The target is a WXG100 family type VII secretion target from Campylobacterales.

Target sequence: MAMVHNNPDSMERFANDLRRFIDEIQNALNSLNGAYVALGEDWQDNKRVEFDENMIGISHSISRFSNYADESIHYILRKATELRQYQGS

Starting binder sequence: MLSDEEREALERRLEKLEELADRAEDFHEKLADRFAYAQESIFDILKEDMSPEERRRTLRAARRFAREFRRQSRRALEVFEDAVEEVEEELAS

Co-folded model of the target and the binder:
């Protein structure tokens, strides 16, 4: 692994990779939910209720991670800018 | 006793449930370790700007989150697997 925390280019690359991972998670969740919705008209029992509750929980967890990751991305990119200014001056 | 129409409807539902169970398993396997890796990588970058107490708190929260995500995704898979088993039992009866 390249040293990320003292290399602005590597820090920006990691921030971009992290943003891509967030998108990948969201796409995977949407795909799973889409398959579930396609099933739903034929499935009307307590299993559906349990799945709905689990999907809500997973969605909340992903949202919390996404918020944390977004805040971290902003901080990482700000630090990269600061390091470039220090290194360039 | 199942009619032909009821049996065909259950077979279609079973096929959809099995596909969904496969997708849920793939979701769990592909993402659970990557969450942990992503959180630890973020921590490694940010820890230099944290006090020792902030580092411990942040790492514990990240590990708790990873455990909770694994539990939630595994539970979702179990719900689908249970639903598959129930339909299979109904078709066999």
């Amino acid at each position: 692994m390249a040293m990320v925390h003292n290399n602005p280019d590597s820090m920006e690359r990691f921030a971009n990779d992290l943003r891509r991972f967030i998108d990948e998670i969201q796409n995977a969740l949407n795909s799973l939910n889409g398959a579930y919705v396609a099933l739903g008209e034929d499935w009307q029992d307590n299993k559906r209720v349990e799945f709905d509750e689990n999907m809500i929980g997973i969605s909340h967890s992903i949202s919390r991670f996404s918020n944390y990751a977004d805040e971290s991305i902003h901080y990482i990119l700000r630090k990269a800018t600061e390091l470039r200014q220090y290194q360039g001056s | 006793m199942l009619s032909d129409e009821e049996r065909e409807a259950l077979e279609r539902r079973l096929e959809k449930l099995e596909e969904l169970a496969d997708r849920a398993e793939d979701f769990h396997e592909k993402l659970a370790d990557r969450f942990a890796y992503a959180q630890e990588s973020i921590f490694d970058i940010l820890k230099e700007d944290m006090s020792p107490e902030e580092r411990r708190r942040t790492l514990r929260a990240a590990r708790r989150f990873a455990r909770e995500f694994r539990r939630q995704s595994r539970r979702a898979l179990e719900v689908f697997e249970d639903a598959v088993e129930e339909v299979e039992e109904e078709l066999a009866s």

All structures and effects on binding below are computational predictions, not measurements.

## Round 1: positions 13 and 20

The starting binder, the first template, receives R to T at position 13 and L to F at position 20. R13 lies against target D42 and hydrogen bonds to its backbone, while L20 touches target A35, Y36 and L39.

The result is a predicted loss. T13 keeps the hydrogen bond, but F20 trades target L39 for L32, and binder F80 leaves target W43. The ring may fit less well than leucine, though either change could be responsible.

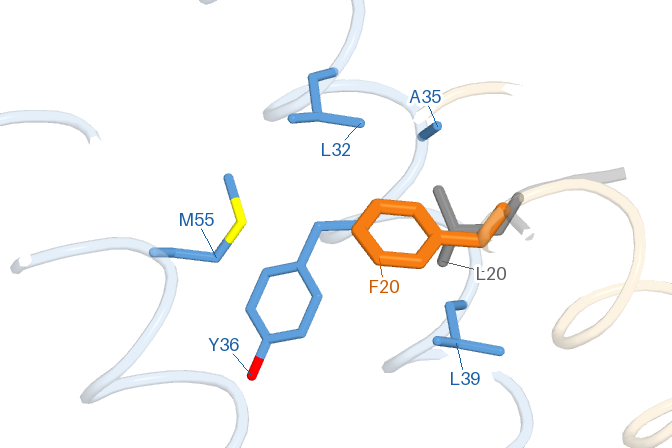
L to F at position 20, with the old side chain gray, the new one orange, and target residues including L32, A35, Y36 and L39 blue. Dashes in these pictures mark polar contacts in a single prediction; the discussion ignores those that don't recur across predictions.

## Round 2: positions 34 and 72

The changes are R to K at position 34 and Q to L at position 72. R34 rests on target F21 and forms a salt bridge with E24; Q72 touches target I58 and hydrogen bonds to S61.

The pair is computed to be unfavorable. K34 still meets target F21, and L72 meets G57 and I58, but the salt bridge and hydrogen bond disappear. Either missing polar link could account for the loss.

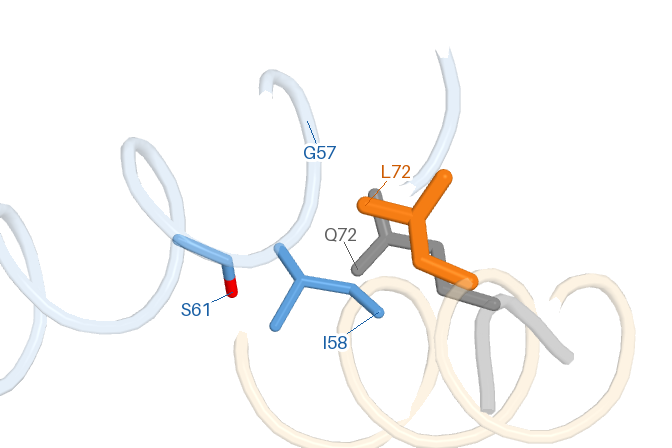
Q to L at position 72, beside target G57, I58 and S61.

## Round 3: position 13

R to F at position 13 replaces the arginine that bonds to the backbone of target D42.

A large loss is predicted, and the binder can no longer be placed reliably. A phenyl ring cannot donate a hydrogen bond and probably suits this polar spot poorly.

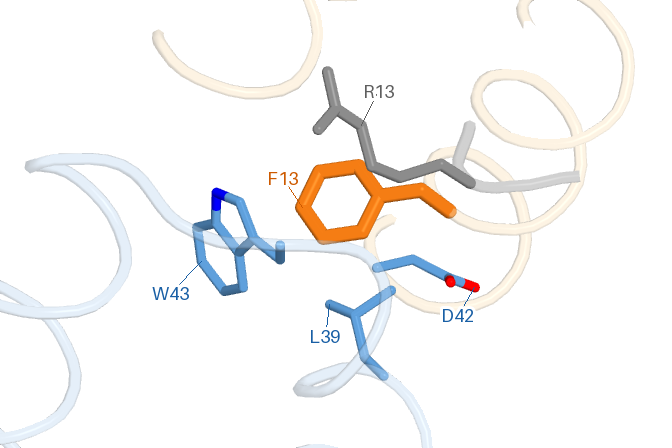
R to F at position 13, overlaid on the template's pose near target L39, D42 and W43.

## Round 4: position 34

R to Y at position 34 alters the residue spanning target F21 and E24.

This is computed to be strongly unfavorable, leaving no trustworthy model of the complex. Tyrosine plausibly fails to replace arginine's combination of a flexible stem for F21 and a positive tip for E24.

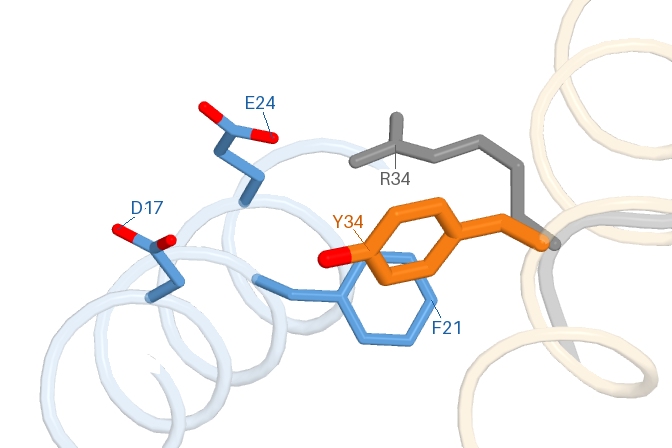
R to Y at position 34, with target D17, F21 and E24.

## Round 5: position 72

Q to R at position 72 exchanges the glutamine that touches target I58 and bonds to S61.

The predicted effect is neutral, so the template stays. R72 lies against target G57 and I58 without the hydrogen bond. That bond thus seems dispensable, which points toward position 34 as the source of the loss in round 2.

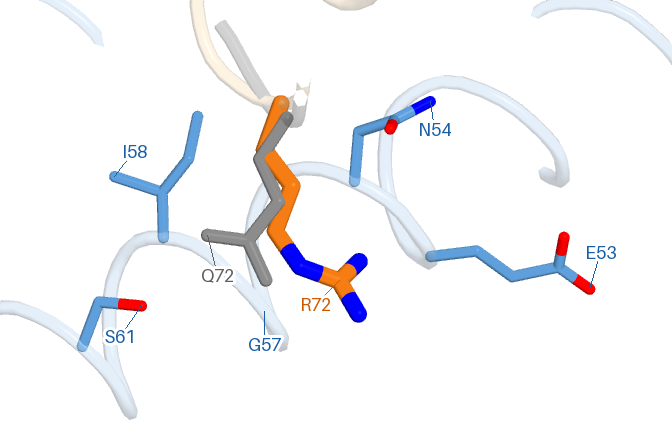
Q to R at position 72, near target N54, G57, I58 and S61.

## Round 6: position 38

A to Y at position 38 enlarges a side chain that touches target F21 and F65.

The change brings a predicted gain and enters the template. Y38 reaches target F14, D17, L18 and F21, and hydrogen bonds to D17. Its ring likely covers a hydrophobic patch that alanine is too small to fill, with the hydroxyl suiting the polar rim.

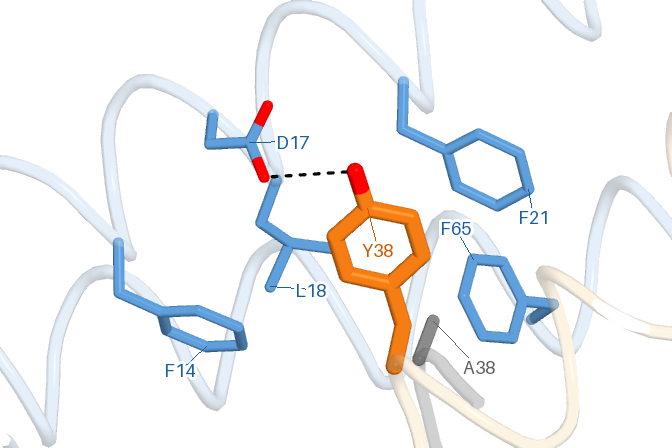
A to Y at position 38, among target F14, D17, L18, F21 and F65.

## Round 7: positions 34 and 42

R to I at position 34 accompanies I to F at position 42. R34 engages target F21 and E24, while I42 sits among target F14, L18, Y68 and S72.

The predicted loss is large, and no dependable binding arrangement emerges. Isoleucine cannot form the salt bridge, and phenylalanine may crowd its site, but their effects cannot be separated.

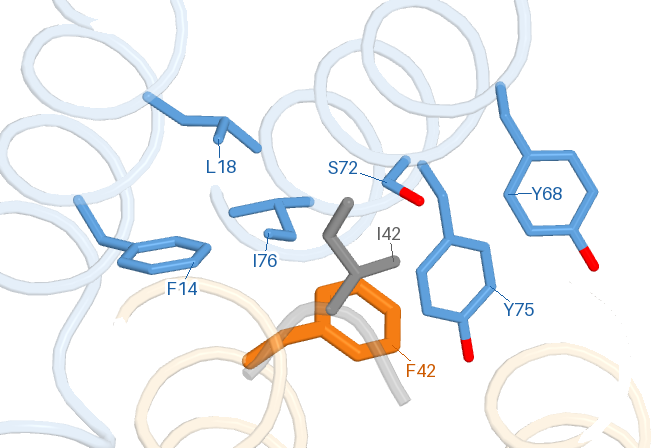
I to F at position 42, among target F14, L18, Y68 and S72.

## Round 8: positions 27 and 41

This round combines F to Q at position 27 with S to E at position 41. F27 touches target A28 and L29, and S41 touches target F14.

Predicted binding is about the same, and neither change is kept. E41 still meets F14, while Q27 has no lasting target partner. An aromatic ring at position 27 appears unnecessary.

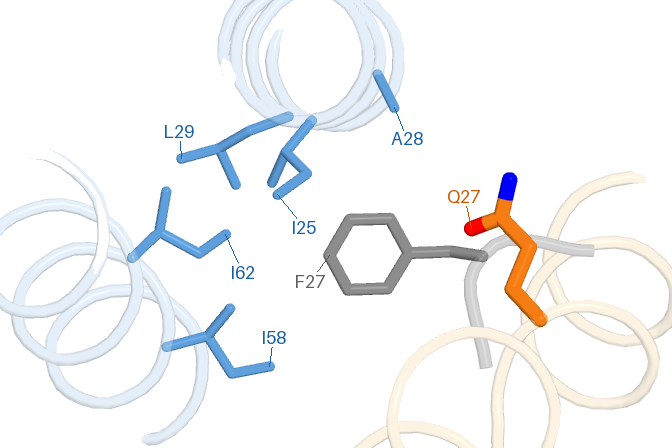
F to Q at position 27, near target A28, L29, I58 and I62.

## Round 9: positions 38 and 46

Y to P at position 38 is paired with L to E at position 46. Y38 covers target F14, D17, L18 and F21; L46 lies on target Y75 and I76.

Together they are computed to be highly unfavorable, and the binder's placement becomes uncertain. Proline removes the ring and may distort the first helix, while glutamate brings charge to a hydrophobic surface. Either might suffice.

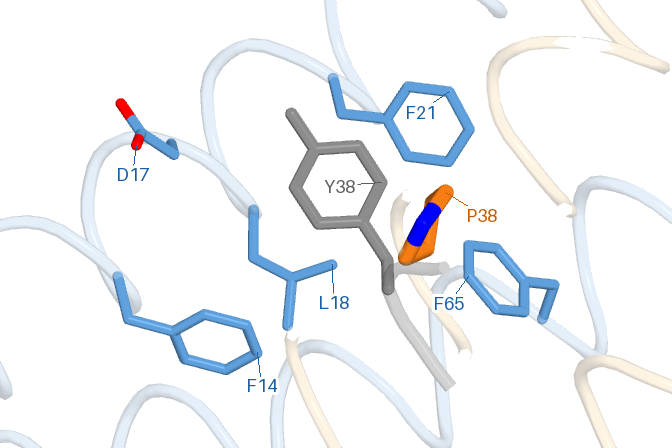
Y to P at position 38, with target F14, D17, L18 and F21.

## Round 10: position 68

E to Y at position 68 replaces a glutamate that only grazes target R64.

No clear difference is predicted, and the template stands. The tyrosine meets target G57 and S61, but binder Q72 loses its hydrogen bonds to those same residues. One interaction may simply substitute for another.

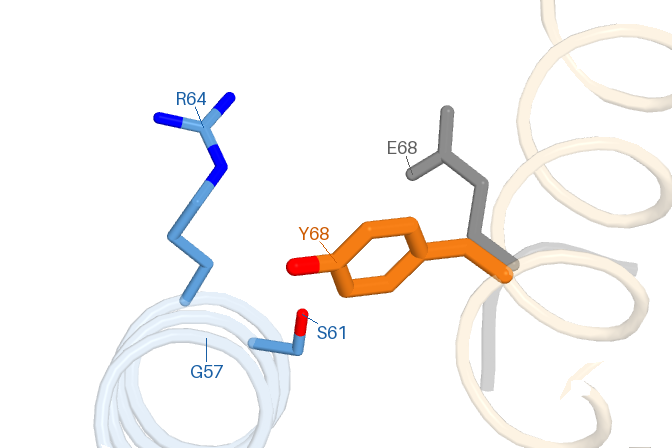
E to Y at position 68, beside target G57, S61 and R64.

## Round 11: positions 34 and 72

Next come R to N at position 34 and Q to S at position 72. R34 contacts target F21 and E24, while Q72 touches target I58 and bonds to S61 and the G57 backbone.

A predicted loss follows. The shorter residues still reach F21 and I58, respectively, but give up their polar links. Given round 5, the missing salt bridge to E24 is the likelier cause.

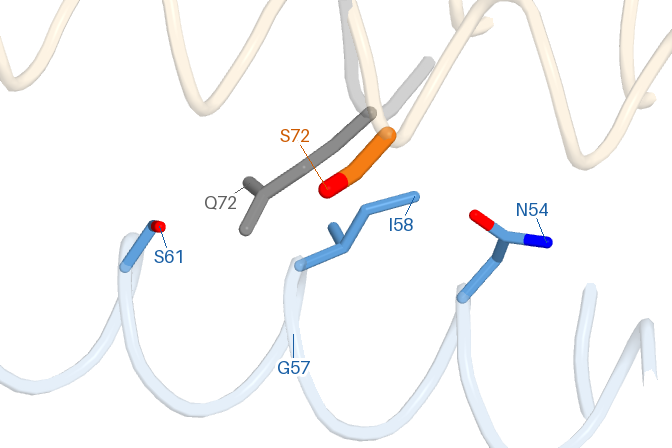
Q to S at position 72, near target G57, I58 and S61.

## Round 12: position 45

I to D at position 45 changes a residue nestled among target V4, H5, F14 and I76, with its backbone bonded to target K79.

The outcome is a large predicted loss. Of those partners, the aspartate retains only I76. A short, charged side chain probably covers this mostly hydrophobic cluster poorly and is costly to shield from water.

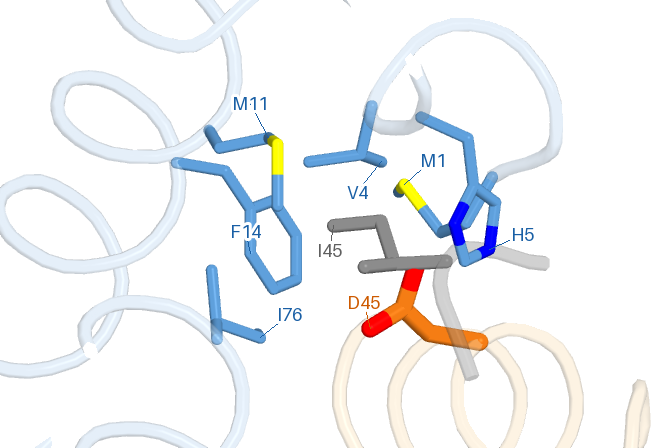
I to D at position 45, among target V4, H5, F14 and I76.

## Round 13: positions 62 and 82

The changes are A to V at position 62 and D to E at position 82. A62 has no persistent target contact, and D82 just brushes target K47.

The pair is computed to be favorable, and both join the template. E82 forms a salt bridge with K47, presumably through its longer reach. V62 still lacks a steady target partner but could act within the binder, so neither earns sole credit.

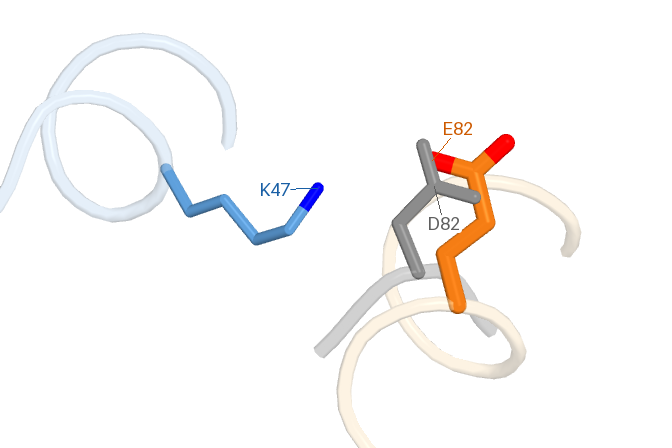
D to E at position 82, beside target K47.

## Round 14: positions 27 and 80

F to I at position 27 comes with F to A at position 80. In this template, F27 touches target A28, L29, L32, I58 and I62, and F80 touches target F51.

The result is a predicted gain, and both are carried forward. I27 keeps A28 and L32, while A80 scarcely reaches F51. Binder R13 and K16 gain contacts with target D42, and L20 with target W43, although the E82 salt bridge lapses. Less bulk may let the helices settle more closely here.

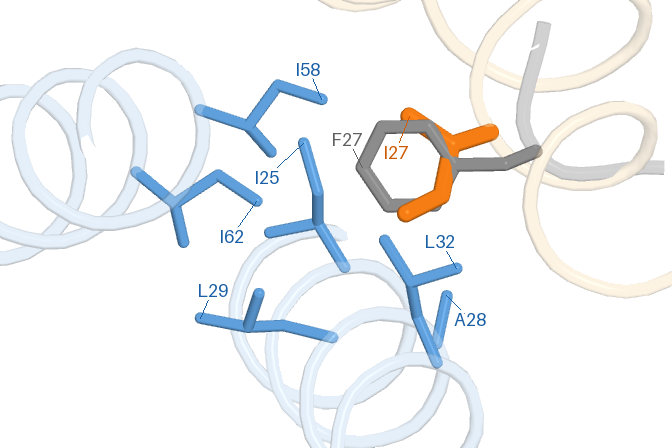
F to I at position 27, among target A28, L29, L32, I58 and I62.

## Round 15: positions 23 and 39

R to K at position 23 is combined with Q to D at position 39. R23 rests on target S31 and L32, and Q39 on target F65.

The computed effect is neutral, leaving the template as it is. K23 preserves arginine's contacts, while D39 only skims target F65 and Y68. The glutamine's contact seems to contribute little.

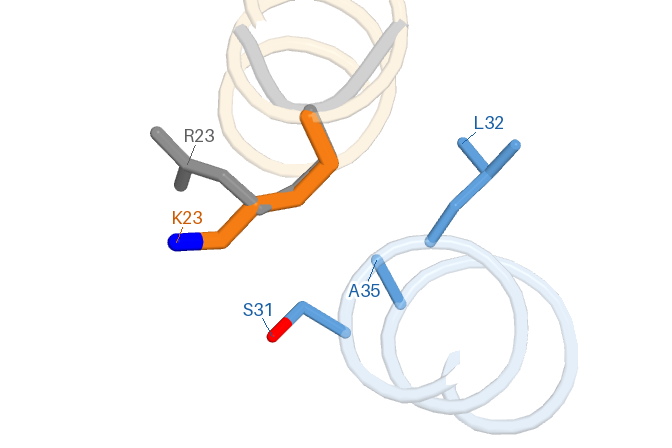
R to K at position 23, near target S31, L32 and A35.

## Round 16: positions 41 and 79

This variant carries S to R at position 41 and V to A at position 79. S41 touches target F14; V79 touches target W43, K47, E50 and F51.

Predicted binding holds level, and the pair is not adopted. R41 keeps F14, and A79 keeps only F51. The contacts do not explain why the thinner packing is tolerated.

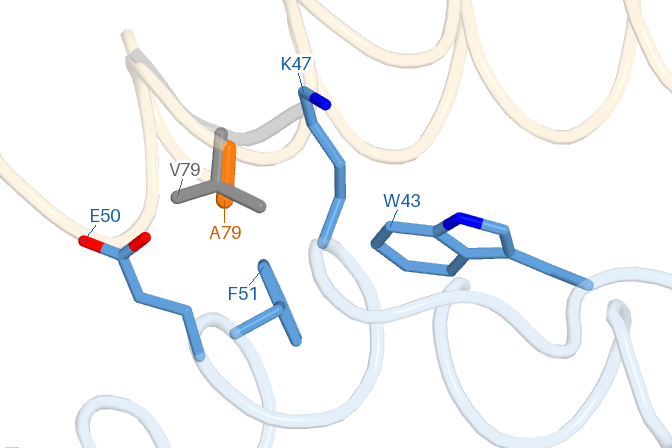
V to A at position 79, with target W43, K47, E50 and F51.

## Round 17: position 23

R to I at position 23 removes the charge from a residue lying on target S31 and L32.

Neither gain nor loss is predicted, so arginine stays. I23 touches the same residues, suggesting that this site uses the side chain's hydrocarbon portion more than its charge.

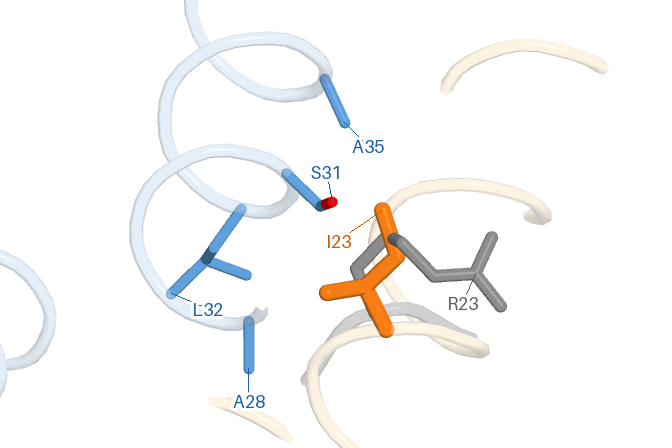
R to I at position 23, near target A28, S31, L32 and A35.

## What the target asks of a binder

The best design is the template from round 14, a large predicted gain over the start. It carries I27, Y38, V62, A80 and E82.

Final sequence: MLSDEEREALERRLEKLEELADRAEDIHEKLADRFAYYQESIFDILKEDMSPEERRRTLRAVRRFAREFRRQSRRALEVAEEAVEEVEEELAS

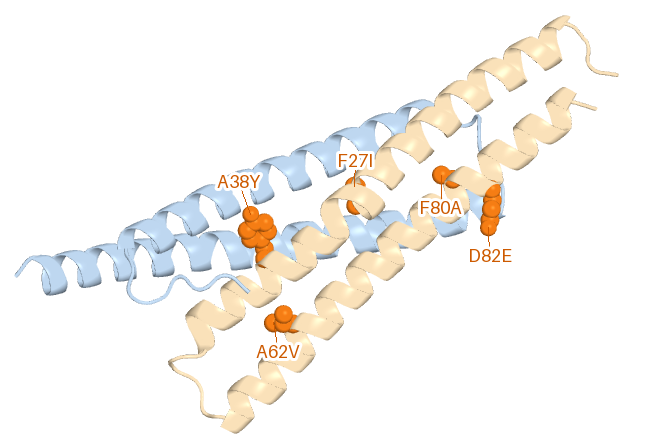
The final complex, with the target pale blue, the binder pale orange, and side chains that differ from the start as orange spheres.

The predictions favor a hydrophobic stripe along the binder's first helix. The clearest evidence supports tyrosine at position 38, against target F14, L18 and F21, and isoleucine at 45, against target V4, F14 and I76. Binder L20, I42 and L46 extend the stripe, though they are varied only in paired changes. On the second helix, F65 and F69 add packing but remain untested.

At the polar edges, the predictions favor arginine at 13, facing target D42, and at 34, facing target E24. Smaller side chains at 27 and 80 are favored together, as is glutamate at 82, near target K47, with valine at 62. Binder positions 23, 39, 41, 68, 72 and 79 appear to allow some variation.

The changes computed to be most harmful alone are aromatic residues at 13 or 34 and aspartate at 45. Paired changes also argue against proline at 38, glutamate at 46, and phenylalanine at 20 or 42.